# Varying an antibody Fv against an Arm DNA-binding domain-containing protein

The starting design was an antibody Fv modelled against an Arm DNA-binding domain-containing protein from Gammaproteobacteria. All structures and binding outcomes here were computed, not measured.

Target sequence: MQKSFRFTNSSIKALPANTDTKSTELEVSDTEVIGLKCLSGRTGNKRFLLRYTFHGTKKSISIGRFPEIDVGTARQIARRHKEAIALGNDPKAERDNYRAMPTLSEFFHLTYVPFIKRHKKS

Starting design: VH: EVQLVESGGGLVQPGGSLRLSCAASGFSLYNYPINWVRQAPGKGLEWVSWIHELIGITYYADSVKGRFTISRDNAKNSLSLQMNSLRDEDTAVYYCARENSELTYTGMDVWGQGTTVTVSS VL: DIQMTQSPSSVSASVGDRVTITCRASQGISKFLAWYQQKPGKAPKFLIYAASKLESGVPSRFSGSGSGTDFTLTISSLQPEDFATYYCLQLFSNRYTFGGGTKVEIK

Modelled complex:
Amino acid sequence: MQKSFRFTNSSIKALPANTDTKSTELEVSDTEVIGLKCLSGRTGNKRFLLRYTFHGTKKSISIGRFPEIDVGTARQIARRHKEAIALGNDPKAERDNYRAMPTLSEFFHLTYVPFIKRHKKS
Amino acid sequence: EVQLVESGGGLVQPGGSLRLSCAASGFSLYNYPINWVRQAPGKGLEWVSWIHELIGITYYADSVKGRFTISRDNAKNSLSLQMNSLRDEDTAVYYCARENSELTYTGMDVWGQGTTVTVSS
Amino acid sequence: DIQMTQSPSSVSASVGDRVTITCRASQGISKFLAWYQQKPGKAPKFLIYAASKLESGVPSRFSGSGSGTDFTLTISSLQPEDFATYYCLQLFSNRYTFGGGTKVEIK
């Protein structure tokens, strides 16, 4: 099986489930958008991610699952990430910062509850 | 104009062999999944096999696995279905069909007109 | 393999009737469901993909619906050229399965 080719929706759909006991996912690479990967799991579920290097460190960021995200959309998202990288921004770090922002409930538990517990000891 | 044309059908005895061809015009077979689908007289459609040559993957129905081999003809825009150890139940019209590559949810969008295989004593 | 149970196996109908054909998959297939029309002596004709999207040139009286396991093809007002056999096809797994077919006949 070819592991590097120009992605099409039919070729991504056709990827087999991963049967290799040494890895959890079968990985293939797009020749059109460098760094765009598709990973096929044990059940044949497919997801896209972008592998990149930022300031000497190898990183990856998830893009989405096929077929909800098709090849065209995966490429668009990957290109947006590559634009950010070219401008000196790390898309993984930016996504992690956004996800770390608390909801009102999380903010209450992360900040207010511990504060009350410390003050009650006195 | 996008077309598929099957050829190579005929009369063969049980245990015999036959080689079908599927010739494409107006597009390259290399970039599309190509299916073989058969229909026994008076019966429904039965999927037989497909190949996605770009990624080097083939699949077969259990009823034909080990007896049929789908392959590309070199230097031609065509595919072959080599059928060995033929049985009475392999009697059918055999269609080749292109599966689209652009749709997220695929389908067989271009069909040939079929070639008839008769397996009879 | 994924089994596709298509019903009814046949229906007698008149021009102008609403005809409904169903397919049930033995497991979830998302929207990887296509519909085909076949007339005697001819190759199947592609009607519907993604369960509900019409192929180019298919009349708007044809519609498809469903996702997961239960799918329906509807002809809203049957025309003389619609008397044919209809098949569903699942393309979710790497081993495809047709339904058994539904023959739509003149009453």

Numbering runs sequentially along each chain. Heavy CDR-H2 lay across the target's N-terminal stretch and the helix carrying S10, S11 and A14. Heavy CDR-H3 made backbone hydrogen bonds with target N9 and S10 and reached the target loop bearing F66, P67 and D70. Target K13 sat where the chains met, forming a salt bridge with heavy E99 and hydrogen bonds with light Y96 and the light L91 backbone.

## Round 1: heavy T104R, light F92Y

With heavy T104R and light F92Y, computed binding went up. Heavy T104 had hydrogen-bonded to target D70, whereas the positively charged arginine formed a salt bridge with it and also bonded to the target P67 backbone. Light position 92 made no steady contact in either form. The arginine was the likelier contributor, though it was not tested alone. Both swaps entered the working design.

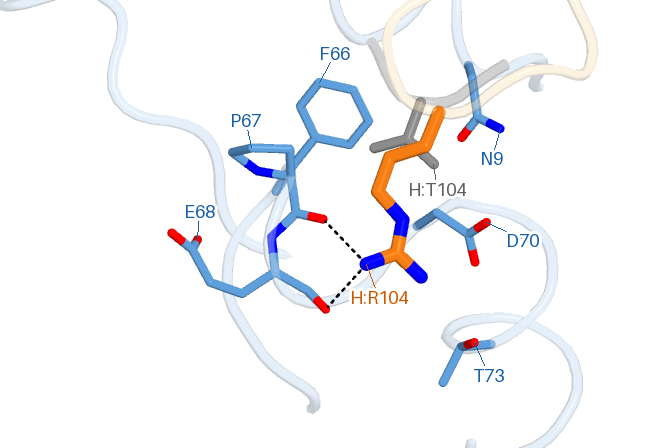
Heavy T104R near target N9, F66, P67 and D70, with the old side chain gray, the new one orange and target residues blue. Here and below, any dashes link polar atoms that lie close in one sampled model; the description keeps to bonds found in a majority of the models.

## Round 2: heavy H52F

Heavy H52F was favored by the calculation and carried forward. Phenylalanine kept the histidine's packing against target S10 and S11 but gave up its hydrogen bond to S10. The salt bridge from heavy E99 to target K13 also disappeared. A nonpolar ring may have suited this helix face better, but the contacts alone did not explain the gain.

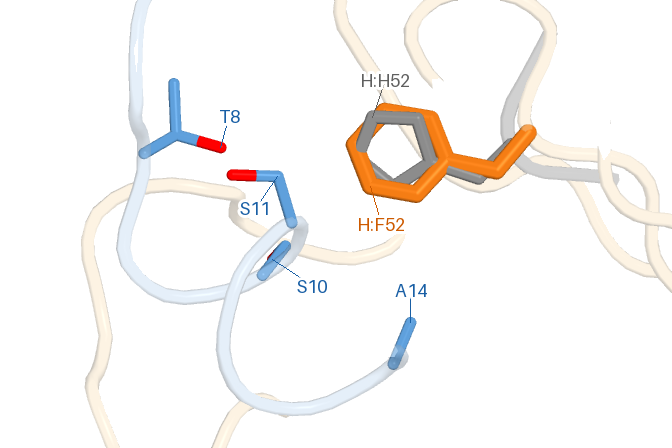
Heavy H52F beside target T8, S10, S11 and A14.

## Round 3: heavy F52L, light F32W

Pairing heavy F52L with light F32W weakened the modelled interaction, and neither was kept. Leucine touched target S11 but no longer S10, while tryptophan added target F66 to the existing contacts with K13 and P67. Reduced coverage of the helix may have outweighed that addition.

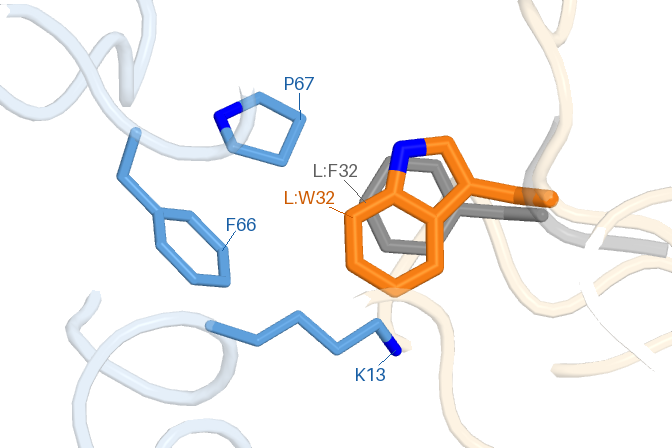
Light F32W beside target K13, F66 and P67.

## Round 4: heavy S101Y

The heavy S101Y variant was predicted to bind far worse than the working design. Serine had rested against target T8 and paired its backbone with those of target N9 and S10. Tyrosine touched target N9, S10, K13 and F66, but hydrogen-bonded only to S10. Its bulk probably disturbed a close backbone fit that the extra packing could not replace.

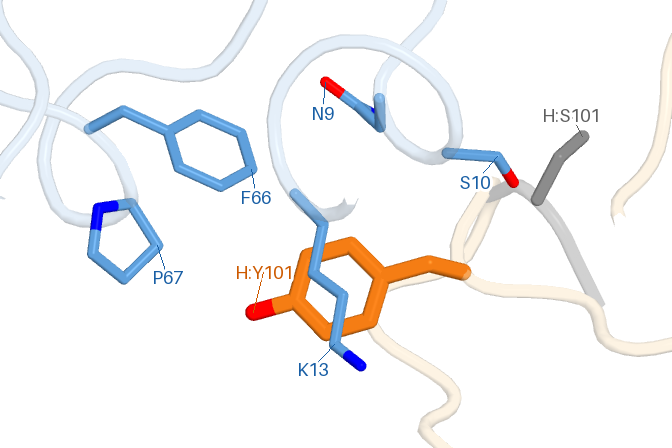
Heavy S101Y near target N9, S10, K13 and F66, with the old binder laid onto the new pose.

## Round 5: heavy R104Y

Heavy R104Y lowered computed binding, so arginine stayed. Tyrosine hydrogen-bonded to the target backbone at P67, E68 and D70 and picked up I69, but lost the salt bridge to target D70 and the packing against N9 and F66. The neutral ring apparently did not make up for those losses.

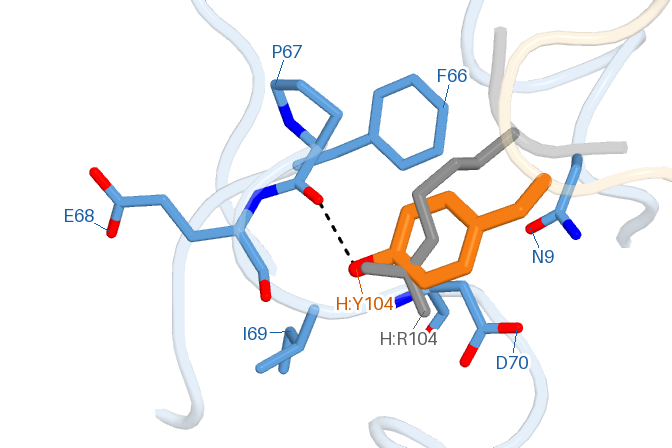
Heavy R104Y beside target N9 and the loop from F66 to D70.

## Round 6: heavy T106Y, light L91S

Together, heavy T106Y and light L91S were inferior by the score and were set aside. Threonine had packed against target K13, whereas tyrosine found no stable partner. Light position 91 kept its hydrogen bond to that lysine, which came from the backbone. This suggested the heavy swap as the cause without isolating it.

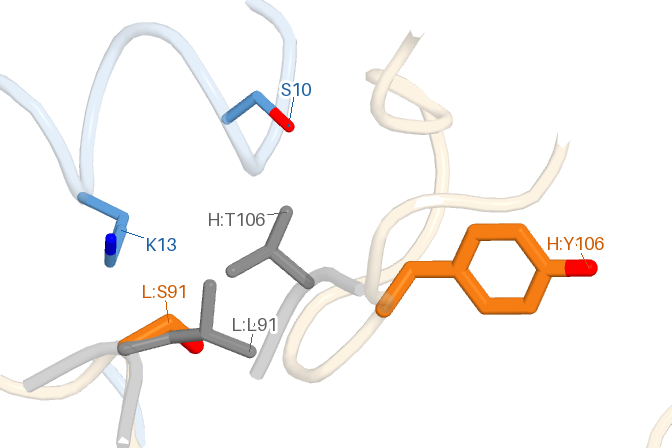
Light L91S and heavy T106Y near target S10 and K13.

## Round 7: heavy L54A, G56E, R104T

Heavy L54A, G56E and R104T strengthened the modelled interaction, and all three joined the working design. Glycine had only grazed the target's N-terminus, while glutamate packed against target Q2 and hydrogen-bonded to it. Alanine gave up most of the leucine's contact with target F5, and the restored threonine held target D70 by a hydrogen bond in place of the salt bridge.

Elsewhere, heavy E99 regained its salt bridge with target K13, and heavy Y59 bonded to the target A14 backbone. These polar contacts plausibly outweighed the losses, though no single swap could be credited.

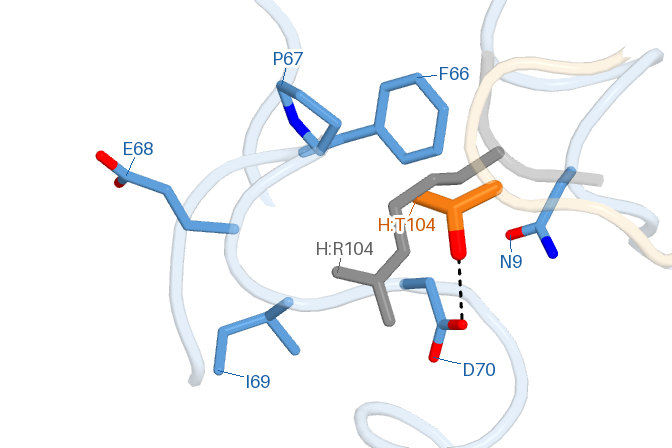
Heavy R104T beside target N9, F66, P67 and D70.

## Round 8: heavy I55L, light F32L, Y96T

Computed binding fell sharply with heavy I55L plus light F32L and Y96T, and the set was dropped. Heavy I55 had paired with the target Q2 backbone and packed against F5 and S11. Light F32 had covered target K13 and P67, and light Y96 had hydrogen-bonded to K13. The variant could not be placed reliably on the target, so its contacts could not explain the fall.

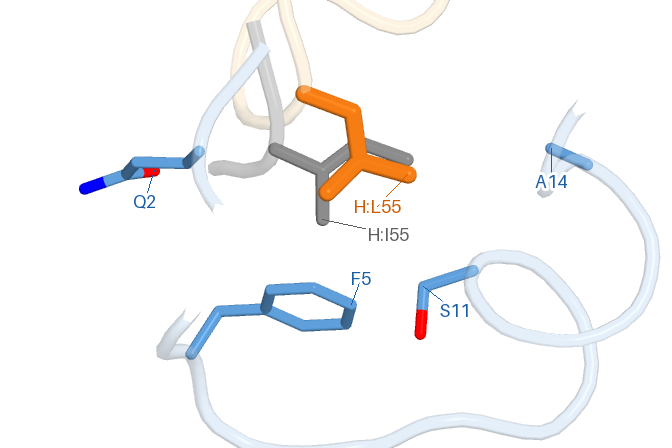
Heavy I55L with target Q2, F5, S11 and A14.

## Round 9: heavy I57F, Y59V, L103V

Heavy I57F, Y59V and L103V were strongly disfavored by the calculation. Heavy position 57 shifted from target M1 to P16, and heavy V59, lacking a hydroxyl, lost the bond to the target A14 backbone. Heavy position 103 only brushed target N9 either way. Hydrogen bonds from heavy E56 to target Q2 and heavy S101 to target N9 also vanished, suggesting a disturbance across both loops. The working design stood.

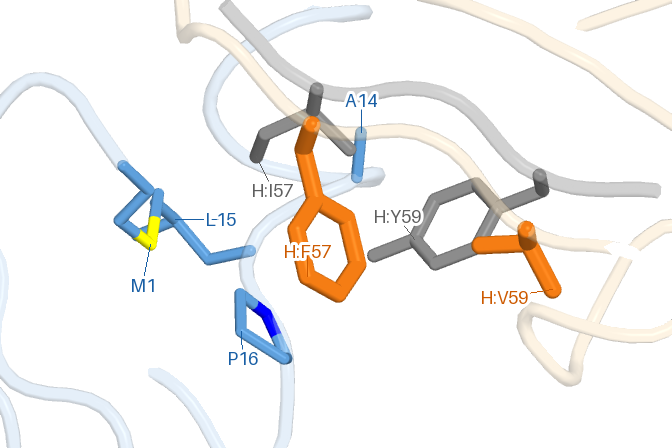
Heavy I57F and Y59V near target M1, A14, L15 and P16.

## Round 10: heavy Y105R

Heavy Y105R made the modelled interaction much weaker and was discarded. Tyrosine had lain against target P67, a common pairing of an aromatic ring with proline, while arginine made no lasting contact. Heavy S101 and E102 also lost their backbone hydrogen bonds to target N9, so the ring may have helped position CDR-H3.

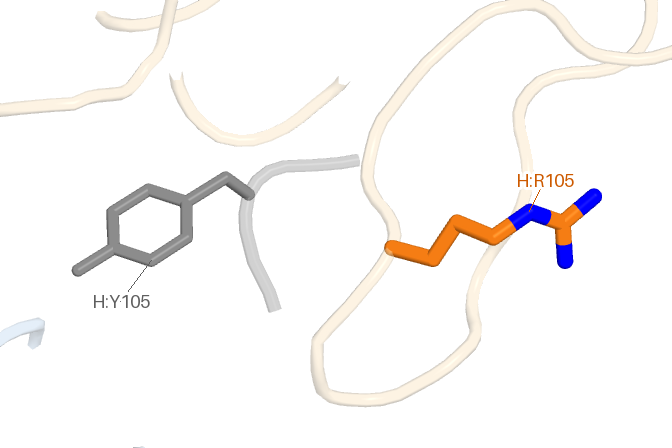
Heavy Y105R, with the old binder laid onto the new pose and no target residue near enough to draw.

## Round 11: heavy E56T, Y59R, light L91Y

The combination of heavy E56T and Y59R with light L91Y was far inferior to the working design by the score. The shorter threonine lost the hydrogen bond to target Q2. Heavy R59 and light Y91 preserved the bonds to target A14 and K13, respectively. However, heavy E99 lost its salt bridge to target K13, and heavy T104 let go of target D70, so part of the cost may have been indirect.

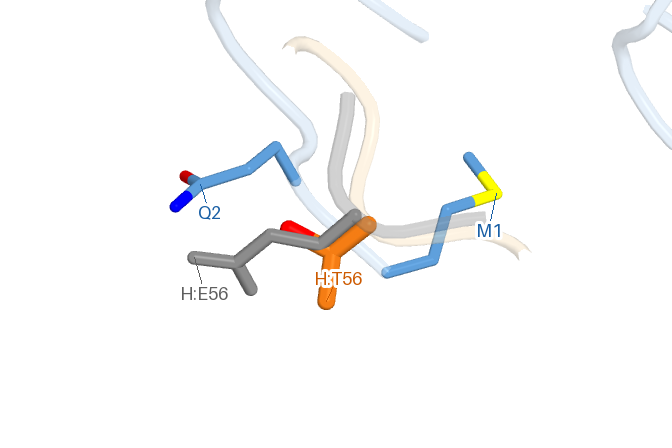
Heavy E56T beside target M1 and Q2.

## Round 12: heavy I57W

With heavy I57W, the Fv was predicted to bind worse, and isoleucine was retained. Isoleucine had packed only against target M1, while tryptophan also reached A14, L15 and P16. The contacts did not account for the decline, and a wider footprint was evidently no guarantee of a better prediction.

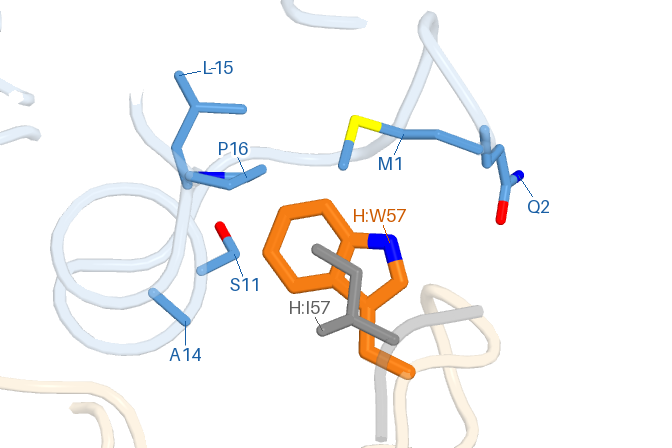
Heavy I57W near target M1, A14, L15 and P16.

## Round 13: heavy Y105E

Heavy Y105E sent computed binding steeply down and was not adopted. Packing against target P67 disappeared, as did the links from heavy E56 to target Q2 and heavy E99 to target K13. Since both charges had fared poorly here, loss of the tyrosine ring was the simplest inference.

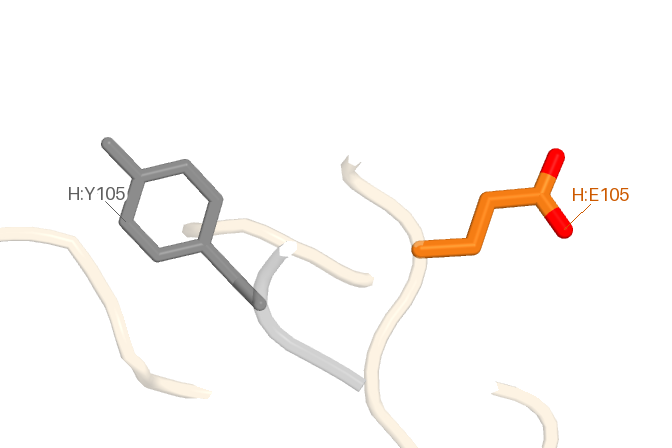
Heavy Y105E, with the old binder overlaid on the new pose and no target residue within drawing range.

## Round 14: heavy T104I, T106F, light F32W

Heavy T104I and T106F with light F32W left computed binding about level, and the working design was unchanged. Isoleucine lost target D70 but packed against N9, F66 and P67. Phenylalanine lost the threonine's contacts with target S10 and K13, and tryptophan traded target P67 for F66. Target K13 also lost its bonds to heavy E99 and light Y96. Added nonpolar packing around target F66 may have offset these losses.

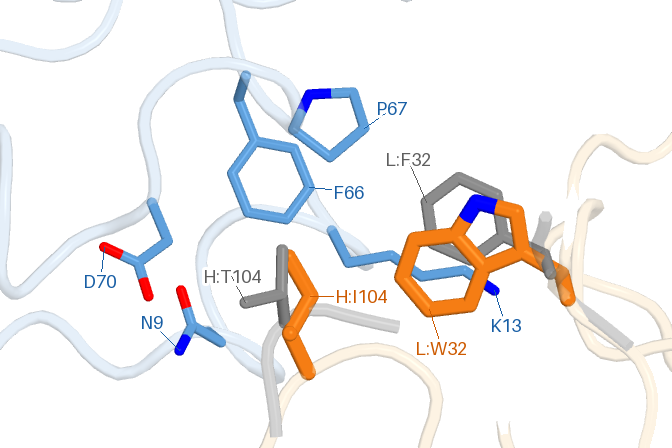
Heavy T104I and light F32W near target N9, K13, F66, P67 and D70.

## Round 15: heavy T106Y, light F32Y

Heavy T106Y with light F32Y was heavily disfavored by the calculation and left out. Heavy Y106 lost the threonine's packing against target S10 and K13, while light Y32 kept target K13 but lost P67. Heavy E99 and T104 also lost their bonds to target K13 and D70, respectively. Crowding near the lysine was a possible cause.

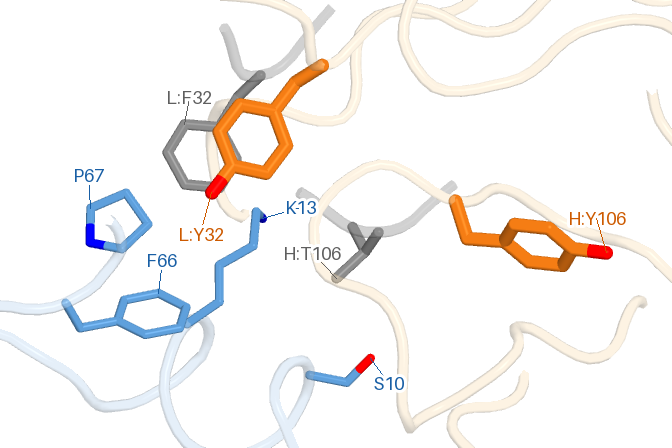
Light F32Y and heavy T106Y near target S10, K13, F66 and P67.

## The final design

The best design came from round 7 and was predicted to bind far better than the start, with a confidently modelled interface. It carried heavy H52F, L54A and G56E and light F92Y, with heavy position 104 back at threonine.

Final design: VH: EVQLVESGGGLVQPGGSLRLSCAASGFSLYNYPINWVRQAPGKGLEWVSWIFEAIEITYYADSVKGRFTISRDNAKNSLSLQMNSLRDEDTAVYYCARENSELTYTGMDVWGQGTTVTVSS VL: DIQMTQSPSSVSASVGDRVTITCRASQGISKFLAWYQQKPGKAPKFLIYAASKLESGVPSRFSGSGSGTDFTLTISSLQPEDFATYYCLQLYSNRYTFGGGTKVEIK

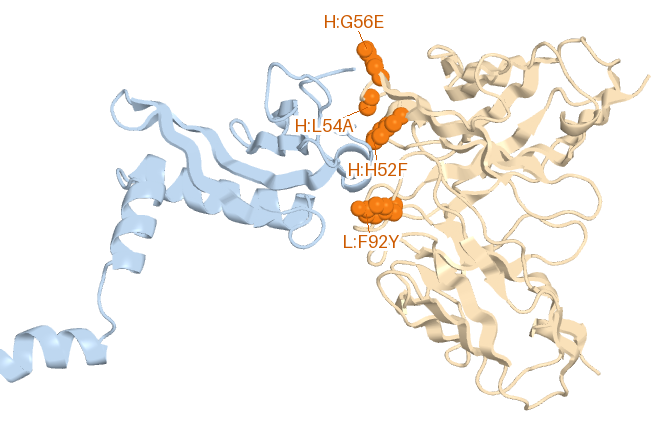
The whole final complex, with the target pale blue, the binder pale orange and side chains that differ from the start as orange spheres.

## What this target wanted from a binder

Along the target helix, the predictions favored phenylalanine at heavy 52 and a small serine at heavy 101, whose backbone paired with target N9. Around target K13, they favored designs keeping acidic heavy E99, compact heavy T106, aromatic light F32 and hydrogen-bonding light Y96.

At target P67, the clearest preference was for the ring of heavy Y105. Heavy 104 seemed more tolerant, with threonine and arginine each engaging target D70 in favored designs. Toward the target's N-terminus and A14, the preferred combination was nonpolar heavy I55 and I57 with hydrogen-bonding heavy E56 and Y59, although most of that evidence came from grouped swaps.

Single swaps argued against a charge at heavy 105, tyrosine at heavy 101 or 104, and tryptophan at heavy 57. Aromatic residues at heavy 106 never held a steady target contact. Overall, the predictions favored preserving the close fit of CDR-H3 over adding bulk to touch more of the target.